The target is a RidA family protein, with this sequence: MKMINHQPATVHKPFSAYALATEVQDATRWLHISGQVGADSDGNPVEGIEGQLEAIFFKLGEILKEAGMDRTNLVKITIFLTRAEDAGVMRKVRDRFMAGHLCASSLLIVAGLSSPNWLAEVEAVAAA

Our starting binder is a nanobody, numbered sequentially rather than by an antibody scheme: QVQLVESGGGLVRTGGSLRLSCAASGSDLDDLIFKWYRQAPGLQREWIATIFLAGHVDYASSVEGRFTGSRENEETVYLYLNNLEPEDTAVYYCEVIPFSTFTSYWGQGTQVTVSS

Folding the sequences together gives this model.
Amino acid sequence: MKMINHQPATVHKPFSAYALATEVQDATRWLHISGQVGADSDGNPVEGIEGQLEAIFFKLGEILKEAGMDRTNLVKITIFLTRAEDAGVMRKVRDRFMAGHLCASSLLIVAGLSSPNWLAEVEAVAAA
Amino acid sequence: QVQLVESGGGLVRTGGSLRLSCAASGSDLDDLIFKWYRQAPGLQREWIATIFLAGHVDYASSVEGRFTGSRENEETVYLYLNNLEPEDTAVYYCEVIPFSTFTSYWGQGTQVTVSS
Repeated sequence: MKMINHQPATVHKPFSAYALATEVQDATRWLHISGQVGADSDGNPVEGIEGQLEAIFFKLGEILKEAGMDRTNLVKITIFLTRAEDAGVMRKVRDRFMAGHLCASSLLIVAGLSSPNWLAEVEAVAAA
Repeated sequence: QVQLVESGGGLVRTGGSLRLSCAASGSDLDDLIFKWYRQAPGLQREWIATIFLAGHVDYASSVEGRFTGSRENEETVYLYLNNLEPEDTAVYYCEVIPFSTFTSYWGQGTQVTVSS
């Protein structure tokens, strides 16, 4: 499998650590990861946005590992936040997890998630 | 590479308390998630707690309320074992997972023995 990040000369560079597009060639497996919310193992909300984001990316890492993958297999992530002021904390936690891996990304500020207790949700697609 | 050393185990009477510690050393020690496990004789290894980067602790239901995890710093965590019972007798293990690689590193364990 081959991943190619594209940056056309006529399009501005990304505003943070992501790619404008991630092309996948010759993948034999695709993993679609359901949106993860900031819950502990009992399903209870972790306190605060940083804790919730750590739980989210921890769960993404565990799910990738179960499939025999890691963060370098991520093709696209979509990040939902309920508060715009949390974007900085999100970028900090995301960039620690990604450790230089760049993939396609969307960040959305949404009116709410499935419960008011959730401050963030992240879904993802990976390939190998 | 990451190396782990657990310590603080020992013999204690029923109702007693212990503090276990797990210290990581080696290279690339940033952003470590720590997990505690135990293994009683003849049983499978049981997950007990996960200590996250910002210090939040997630507990297994079997120990919630009696055990408390905490992070001393980026490389050292504790597990406080309170109101110990003979059923808590086990080798207690630490696992560390760097947040980016998700590669597991394990310690050799520390024995906890709770006498009647």

Every structure here is predicted, and every verdict on binding is computed from those structures, not measured.

## Mutant 1

We begin with arginine in place of Ala54, histidine in place of Asp58 and aspartate in place of Ser100. In the binder's CDR2, Ala54 touches target Glu50 and hydrogen-bonds through its backbone to target Glu54, while Asp58 hydrogen-bonds to target Ser41. In CDR3, Ser100 rests against target Arg71.

The calculation strongly disfavors this mutant against our baseline, the starting design. No reliable binding arrangement emerges. Losing the bonds to Ser41 could be responsible, but so could either other change.

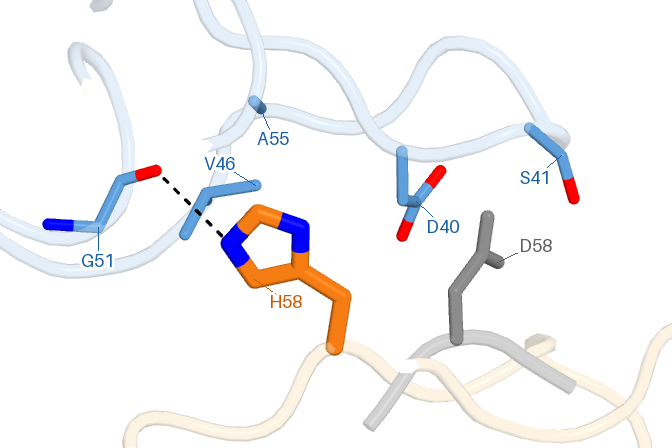
Histidine in place of Asp58 near target Asp40 and Ser41, with the old side chain gray, the new one orange and target residues blue. The close-ups each come from a single predicted structure, whose polar contacts are dashed; some don't hold up in repeat predictions, and the text doesn't count them.

## Mutant 2

Next come isoleucine in place of Leu53, threonine in place of Ala54 and glycine in place of Phe102. Leu53 and Ala54 both make backbone hydrogen bonds to target Glu54. Phe102, in CDR3, lies against target Phe58, Gly61, Glu62 and Phe97.

This combination is heavily disfavored, and its placement on the target is uncertain. Glycine has no side chain to cover the helical surface under the ring, which makes it a natural suspect.

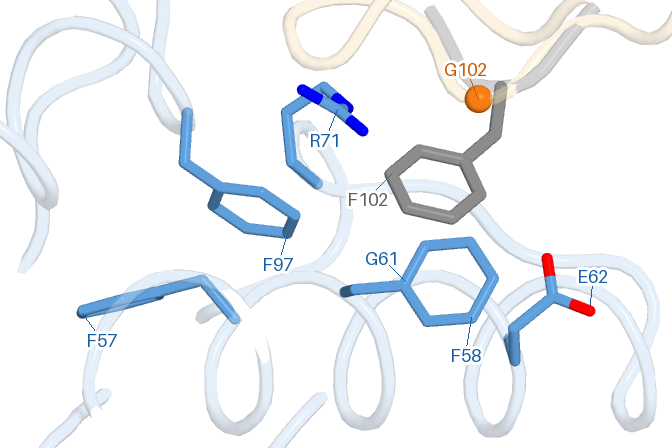
Glycine in place of Phe102, with target Phe58, Gly61, Glu62 and Phe97.

## Mutant 3

Now consider isoleucine in place of Ser100, which touches target Arg71, and leucine in place of Phe102, the ring beside target Phe58 and Phe97.

The pair is disfavored by a wide margin, leaving no trustworthy contacts to inspect. Perhaps leucine, though hydrophobic, cannot stand in for a flat ring, or perhaps branched isoleucine crowds the space a serine fills.

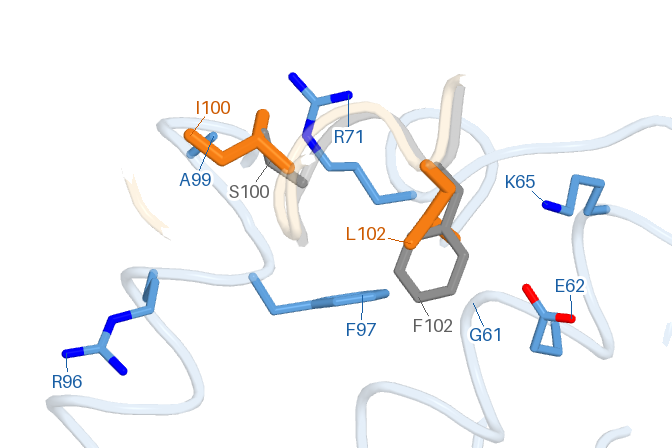
Leucine in place of Phe102 and isoleucine in place of Ser100, near target Glu62, Arg71 and Phe97.

## Mutant 4

Here we have isoleucine in place of Leu53, which leans on target Glu54, and glycine in place of Phe102, which covers target Gly61 and its neighbors.

The calculation strongly disfavors the result and cannot settle on a complex. This is mutant 2 without its threonine, so the remaining changes are enough for a large loss, plausibly through the missing ring and altered packing in CDR2.

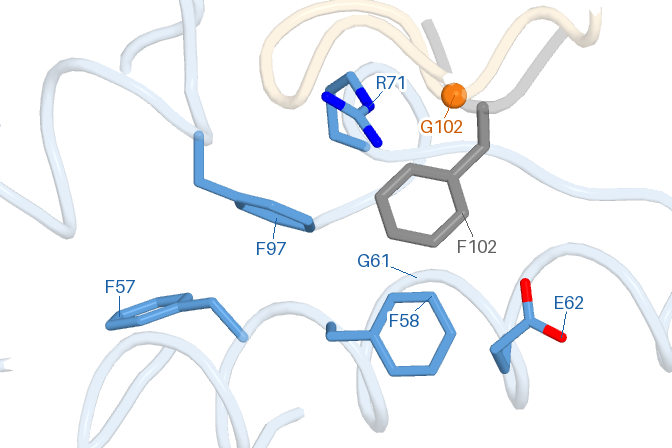
Glycine in place of Phe102, shown among target Phe57, Phe58, Gly61 and Phe97.

## Mutant 5

This mutant carries threonine in place of Asp58, aspartate in place of Ser100 and valine in place of Ser104. On the target, Asp58 bonds to Ser41, Ser100 meets Arg71, and Ser104, late in CDR3, hydrogen-bonds to Lys65.

It is sharply disfavored, with no dependable model of the interface. An aspartate near Arg71 looks attractive on paper, but valine has no hydroxyl and threonine no carboxylate, so lost hydrogen bonds may outweigh any gain.

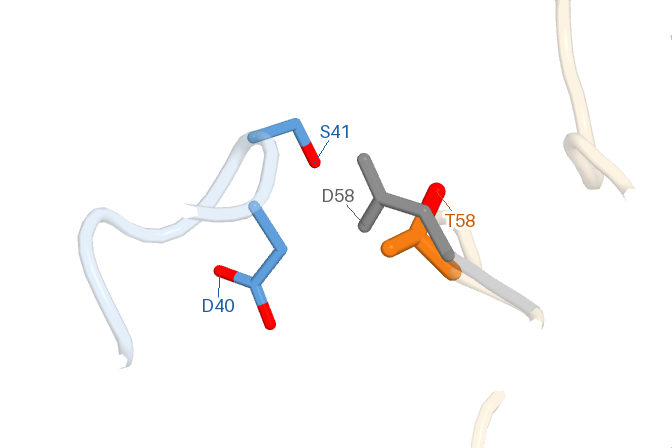
Threonine in place of Asp58, overlaid on the baseline's pose beside target Asp40 and Ser41.

## Mutant 6

Take lysine in place of Leu53, next to target Glu54, together with tyrosine in place of Phe99. That CDR3 ring sits among target Phe57, Phe58, Val93, Arg96 and Phe97.

These changes are strongly disfavored by the calculation. The binder's position is too uncertain to show whether lysine reaches the glutamate. One possible cost is burying tyrosine's hydroxyl in a largely nonpolar pocket.

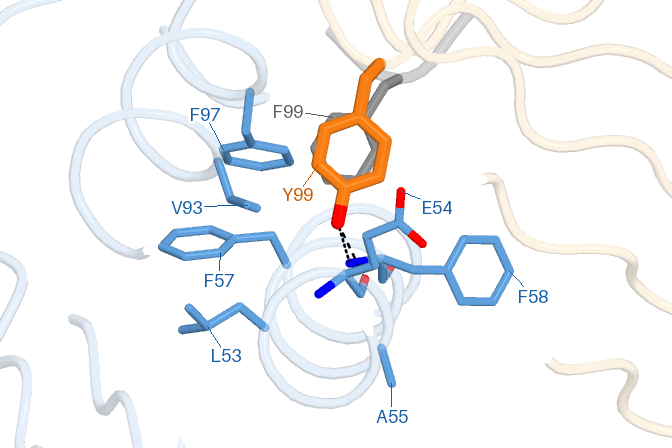
Tyrosine in place of Phe99, with target Phe57, Phe58, Val93 and Phe97.

## Mutant 7

We turn to lysine in place of Asp58 and tryptophan in place of Phe99. Asp58 bonds to target Ser41 but lies near the like charge of target Asp40, and Phe99 occupies the target's aromatic pocket.

The calculation disfavors this mutant heavily and finds no convincing fit. Lysine could relieve the repulsion, but probably sacrifices the hydrogen bonds, and tryptophan may be too large for the pocket.

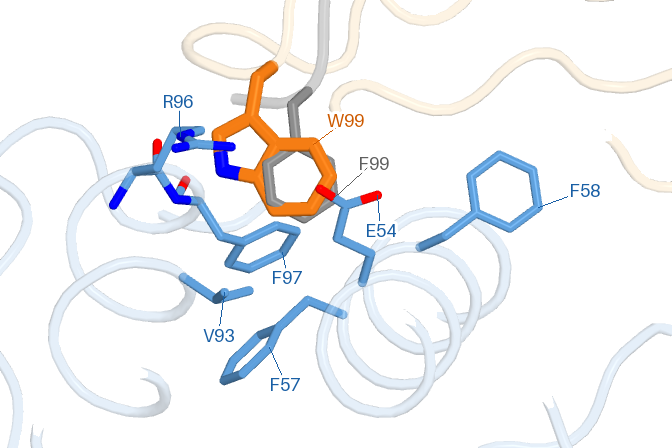
Tryptophan in place of Phe99, among target Phe57, Phe58, Val93, Arg96 and Phe97.

## Mutant 8

Now we pair threonine in place of Ala54, beside target Glu50 and Glu54, with glycine in place of Phe102, whose ring reaches target Phe58 and Phe97.

The mutant is disfavored, though less severely than the earlier ones. Thr54 keeps alanine's contacts and adds a hydrogen bond to target Glu54, while Gly102 makes only a backbone hydrogen bond to target Lys65. These bonds apparently do not repay the lost aromatic packing. Mutant 2 differs only by Ile53, so that residue seems to add harm in this setting.

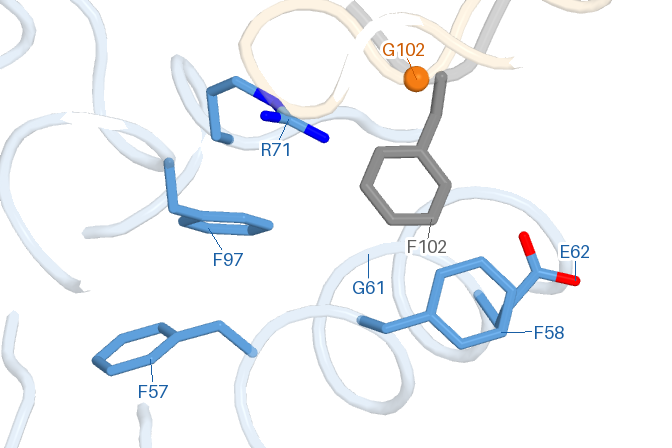
Glycine in place of Phe102, near target Phe58, Glu62 and Phe97.

## Mutant 9

The changes here are histidine in place of Asp58 and tryptophan in place of Ser104. The original residues hydrogen-bond to target Ser41 and Lys65, respectively.

By a large margin, the calculation disfavors them, and no clear binding mode remains. Disturbing polar contacts in both loops may be the cause, as may tryptophan's bulk.

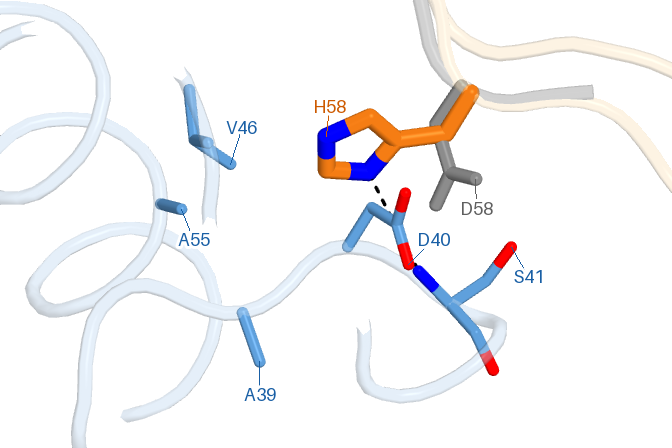
Histidine in place of Asp58, beside target Asp40, Ser41 and Val46.

## Mutant 10

Within CDR2, we have isoleucine in place of His56 and serine in place of Asp58. Both face a target loop, His56 at Val46 and Asp58 at Asp40 and Ser41.

The mutant is strongly disfavored and cannot be placed reliably. Every mutant lacking Asp58 has fared this way, suggesting that its hydrogen bonds matter, although it never changes alone.

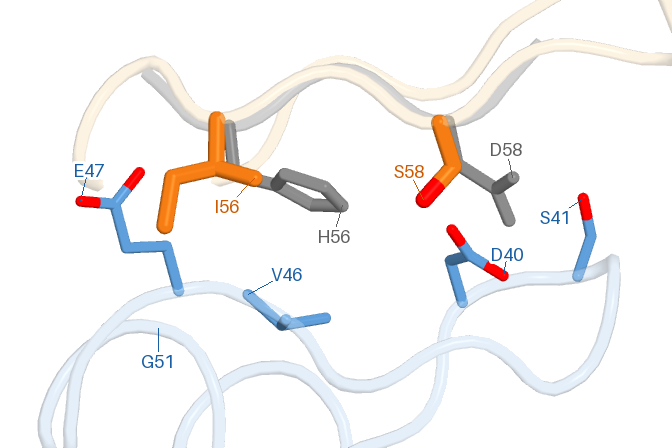
Serine in place of Asp58 and isoleucine in place of His56, with target Asp40, Ser41 and Val46.

## Mutant 11

Next are valine in place of Ile33 and isoleucine in place of Ala54. Ile33, in CDR1, touches target Phe58, and Ala54 meets target Glu50 and Glu54.

This pair is favored by the calculation, and both changes enter the baseline. Val33 still touches Phe58, and Ile54 keeps alanine's contacts while reaching target Gly51. Elsewhere, binder Leu53 now meets target Arg96, and binder Ile97 meets target Phe58. A glycine leaves room on a helix surface that isoleucine plausibly fills, but the two changes share the credit.

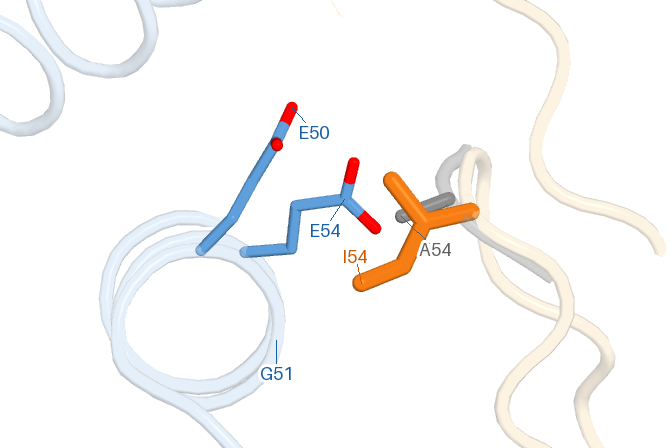
Isoleucine in place of Ala54, with target Glu50, Gly51 and Glu54.

## Mutant 12

Onto that baseline go phenylalanine in place of Leu53, glycine in place of Ile54 and serine in place of Phe99. Leu53 touches target Glu54 and Arg96, Ile54 lies over target Gly51, and Phe99 fills the aromatic pocket.

The calculation sharply disfavors the trio and yields no credible complex. Glycine and serine both strip away hydrophobic surface, which a larger residue at position 53 probably cannot replace.

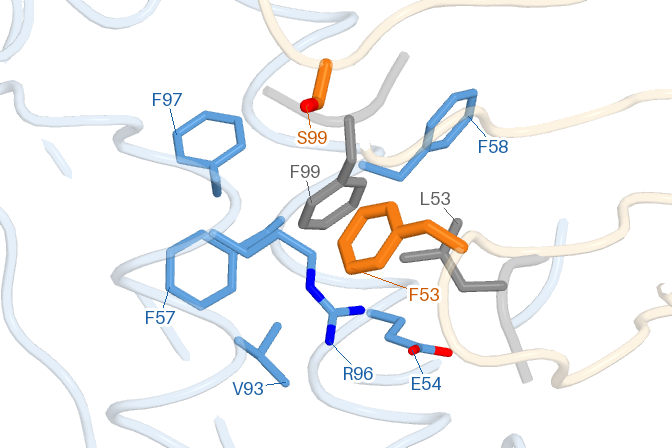
Serine in place of Phe99 and phenylalanine in place of Leu53, near target Glu54, Phe58, Arg96 and Phe97.

## Mutant 13

Consider asparagine in place of Phe52 and leucine in place of Ser100. Phe52, in CDR2, presses against target Phe58, and Ser100 now makes a backbone hydrogen bond to target Arg71.

This mutant is heavily disfavored, and its contacts are unresolved. A polar amide is probably a poor partner for Phe58, and position 100 may have little room for leucine.

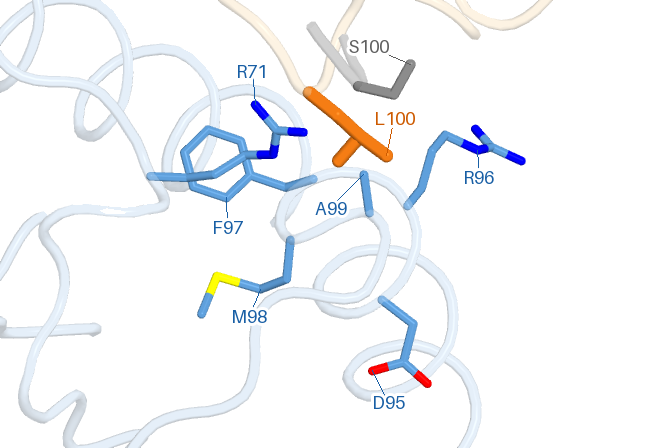
Leucine in place of Ser100, overlaid on the baseline's pose near target Arg71, Arg96 and Phe97.

## Mutant 14

Here come asparagine in place of Asp31, isoleucine in place of Leu53 and serine in place of Thr101. Asp31, in CDR1, originally salt-bridged to target Arg96, only grazes it in this baseline. Leu53 touches target Glu54 and Arg96, and Thr101, in CDR3, just brushes target Arg71.

The calculation favors this set, and all three changes carry forward. Asn31 lies against Arg96 and hydrogen-bonds to it. Ile53 keeps Glu54 but leaves Arg96, and Ser101 remains marginal. Binder Phe52 and Phe99 also gain contact with target Glu54. Renewed contact at position 31 may contribute, though no change is isolated. Notice that Ile53, earlier seen only alongside Gly102, is tolerated here.

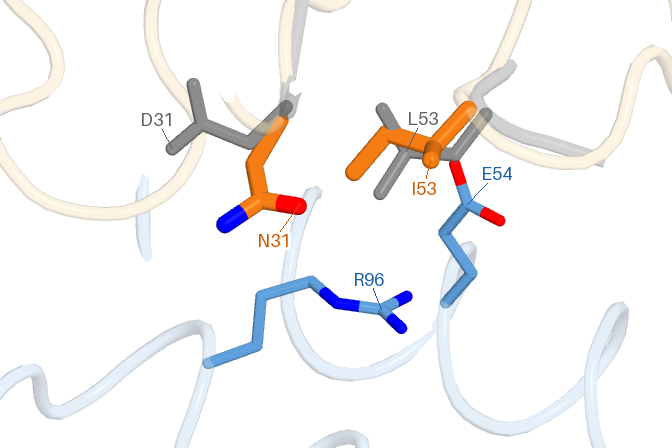
Isoleucine in place of Leu53 and asparagine in place of Asp31, with target Glu54 and Arg96.

## Mutant 15

In CDR3, we have histidine in place of Ser100 and glutamate in place of Phe102. Ser100 currently contacts target Arg71 and Phe97, while Phe102 covers target Phe58, Gly61, Glu62 and Phe97.

The result is strongly disfavored, without a well-defined interface. Glutamate would bring negative charge beside Glu62 and a nonpolar patch, a likely mismatch, and histidine may add crowding.

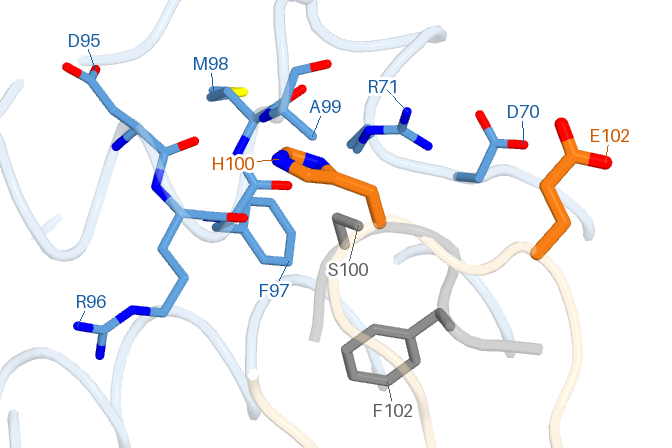
Glutamate in place of Phe102 and histidine in place of Ser100, overlaid on the baseline's pose near target Asp70, Arg71 and Phe97.

## Mutant 16

Now take tyrosine in place of Pro98 and glutamate in place of Thr103. Neither original CDR3 residue makes consistent contact with the target.

The mutant is favored by the calculation and becomes the baseline. Neither new residue makes steady contact either. Binder Lys35 gains contact with target Phe58, while Phe102 loses target Phe97 and Ser104 loses its bond to target Lys65. These contacts do not explain the gain, though a shift in loop shape is possible.

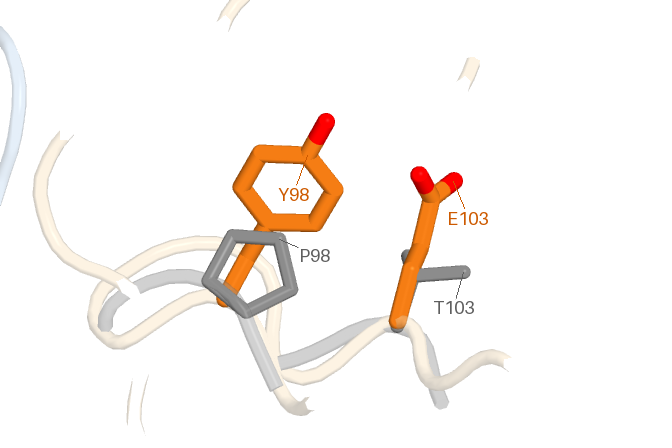
Tyrosine in place of Pro98 and glutamate in place of Thr103, with no target residue near enough to draw.

## What this target asks of a binder

Mutant 16 is the best design overall, strongly favored over the start and with a confidently predicted interface. It carries Asn31, Val33, Ile53, Ile54, Tyr98, Ser101 and Glu103.

Its sequence is: QVQLVESGGGLVRTGGSLRLSCAASGSDLDNLVFKWYRQAPGLQREWIATIFIIGHVDYASSVEGRFTGSRENEETVYLYLNNLEPEDTAVYYCEVIYFSSFESYWGQGTQVTVSS

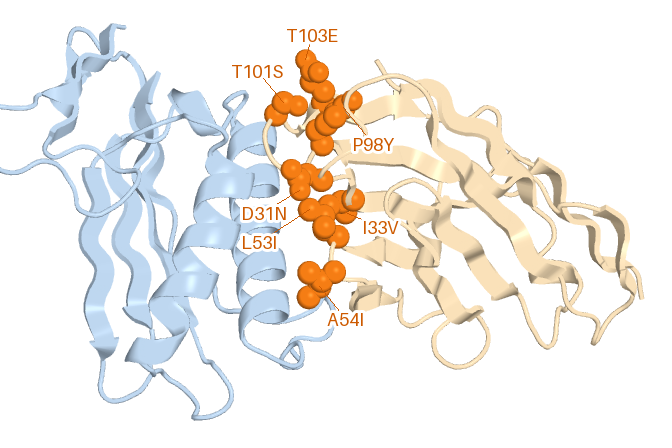
The final complex, with the target pale blue, the binder pale orange and side chains that differ from the start as orange spheres.

The predictions favor a hydrophobic center around target Phe58, built from binder Phe52, Phe99 and Phe102, with Val33 and Ile97 alongside. They also favor aliphatic residues at binder positions 53 and 54, whose backbones bond to target Glu54. Around that center, the preferred design has polar partners: Asn31 for target Arg96, Lys35 in a salt bridge with target Glu62, and Asp58 for target Ser41, despite the nearby target Asp40.

Because every mutant combines changes, advice on any one position is an inference. With that caution, the predictions favor keeping a small serine at binder position 100 and aspartate at 58, and they disfavor shrinking, enlarging or adding polarity to the binder's central phenylalanines.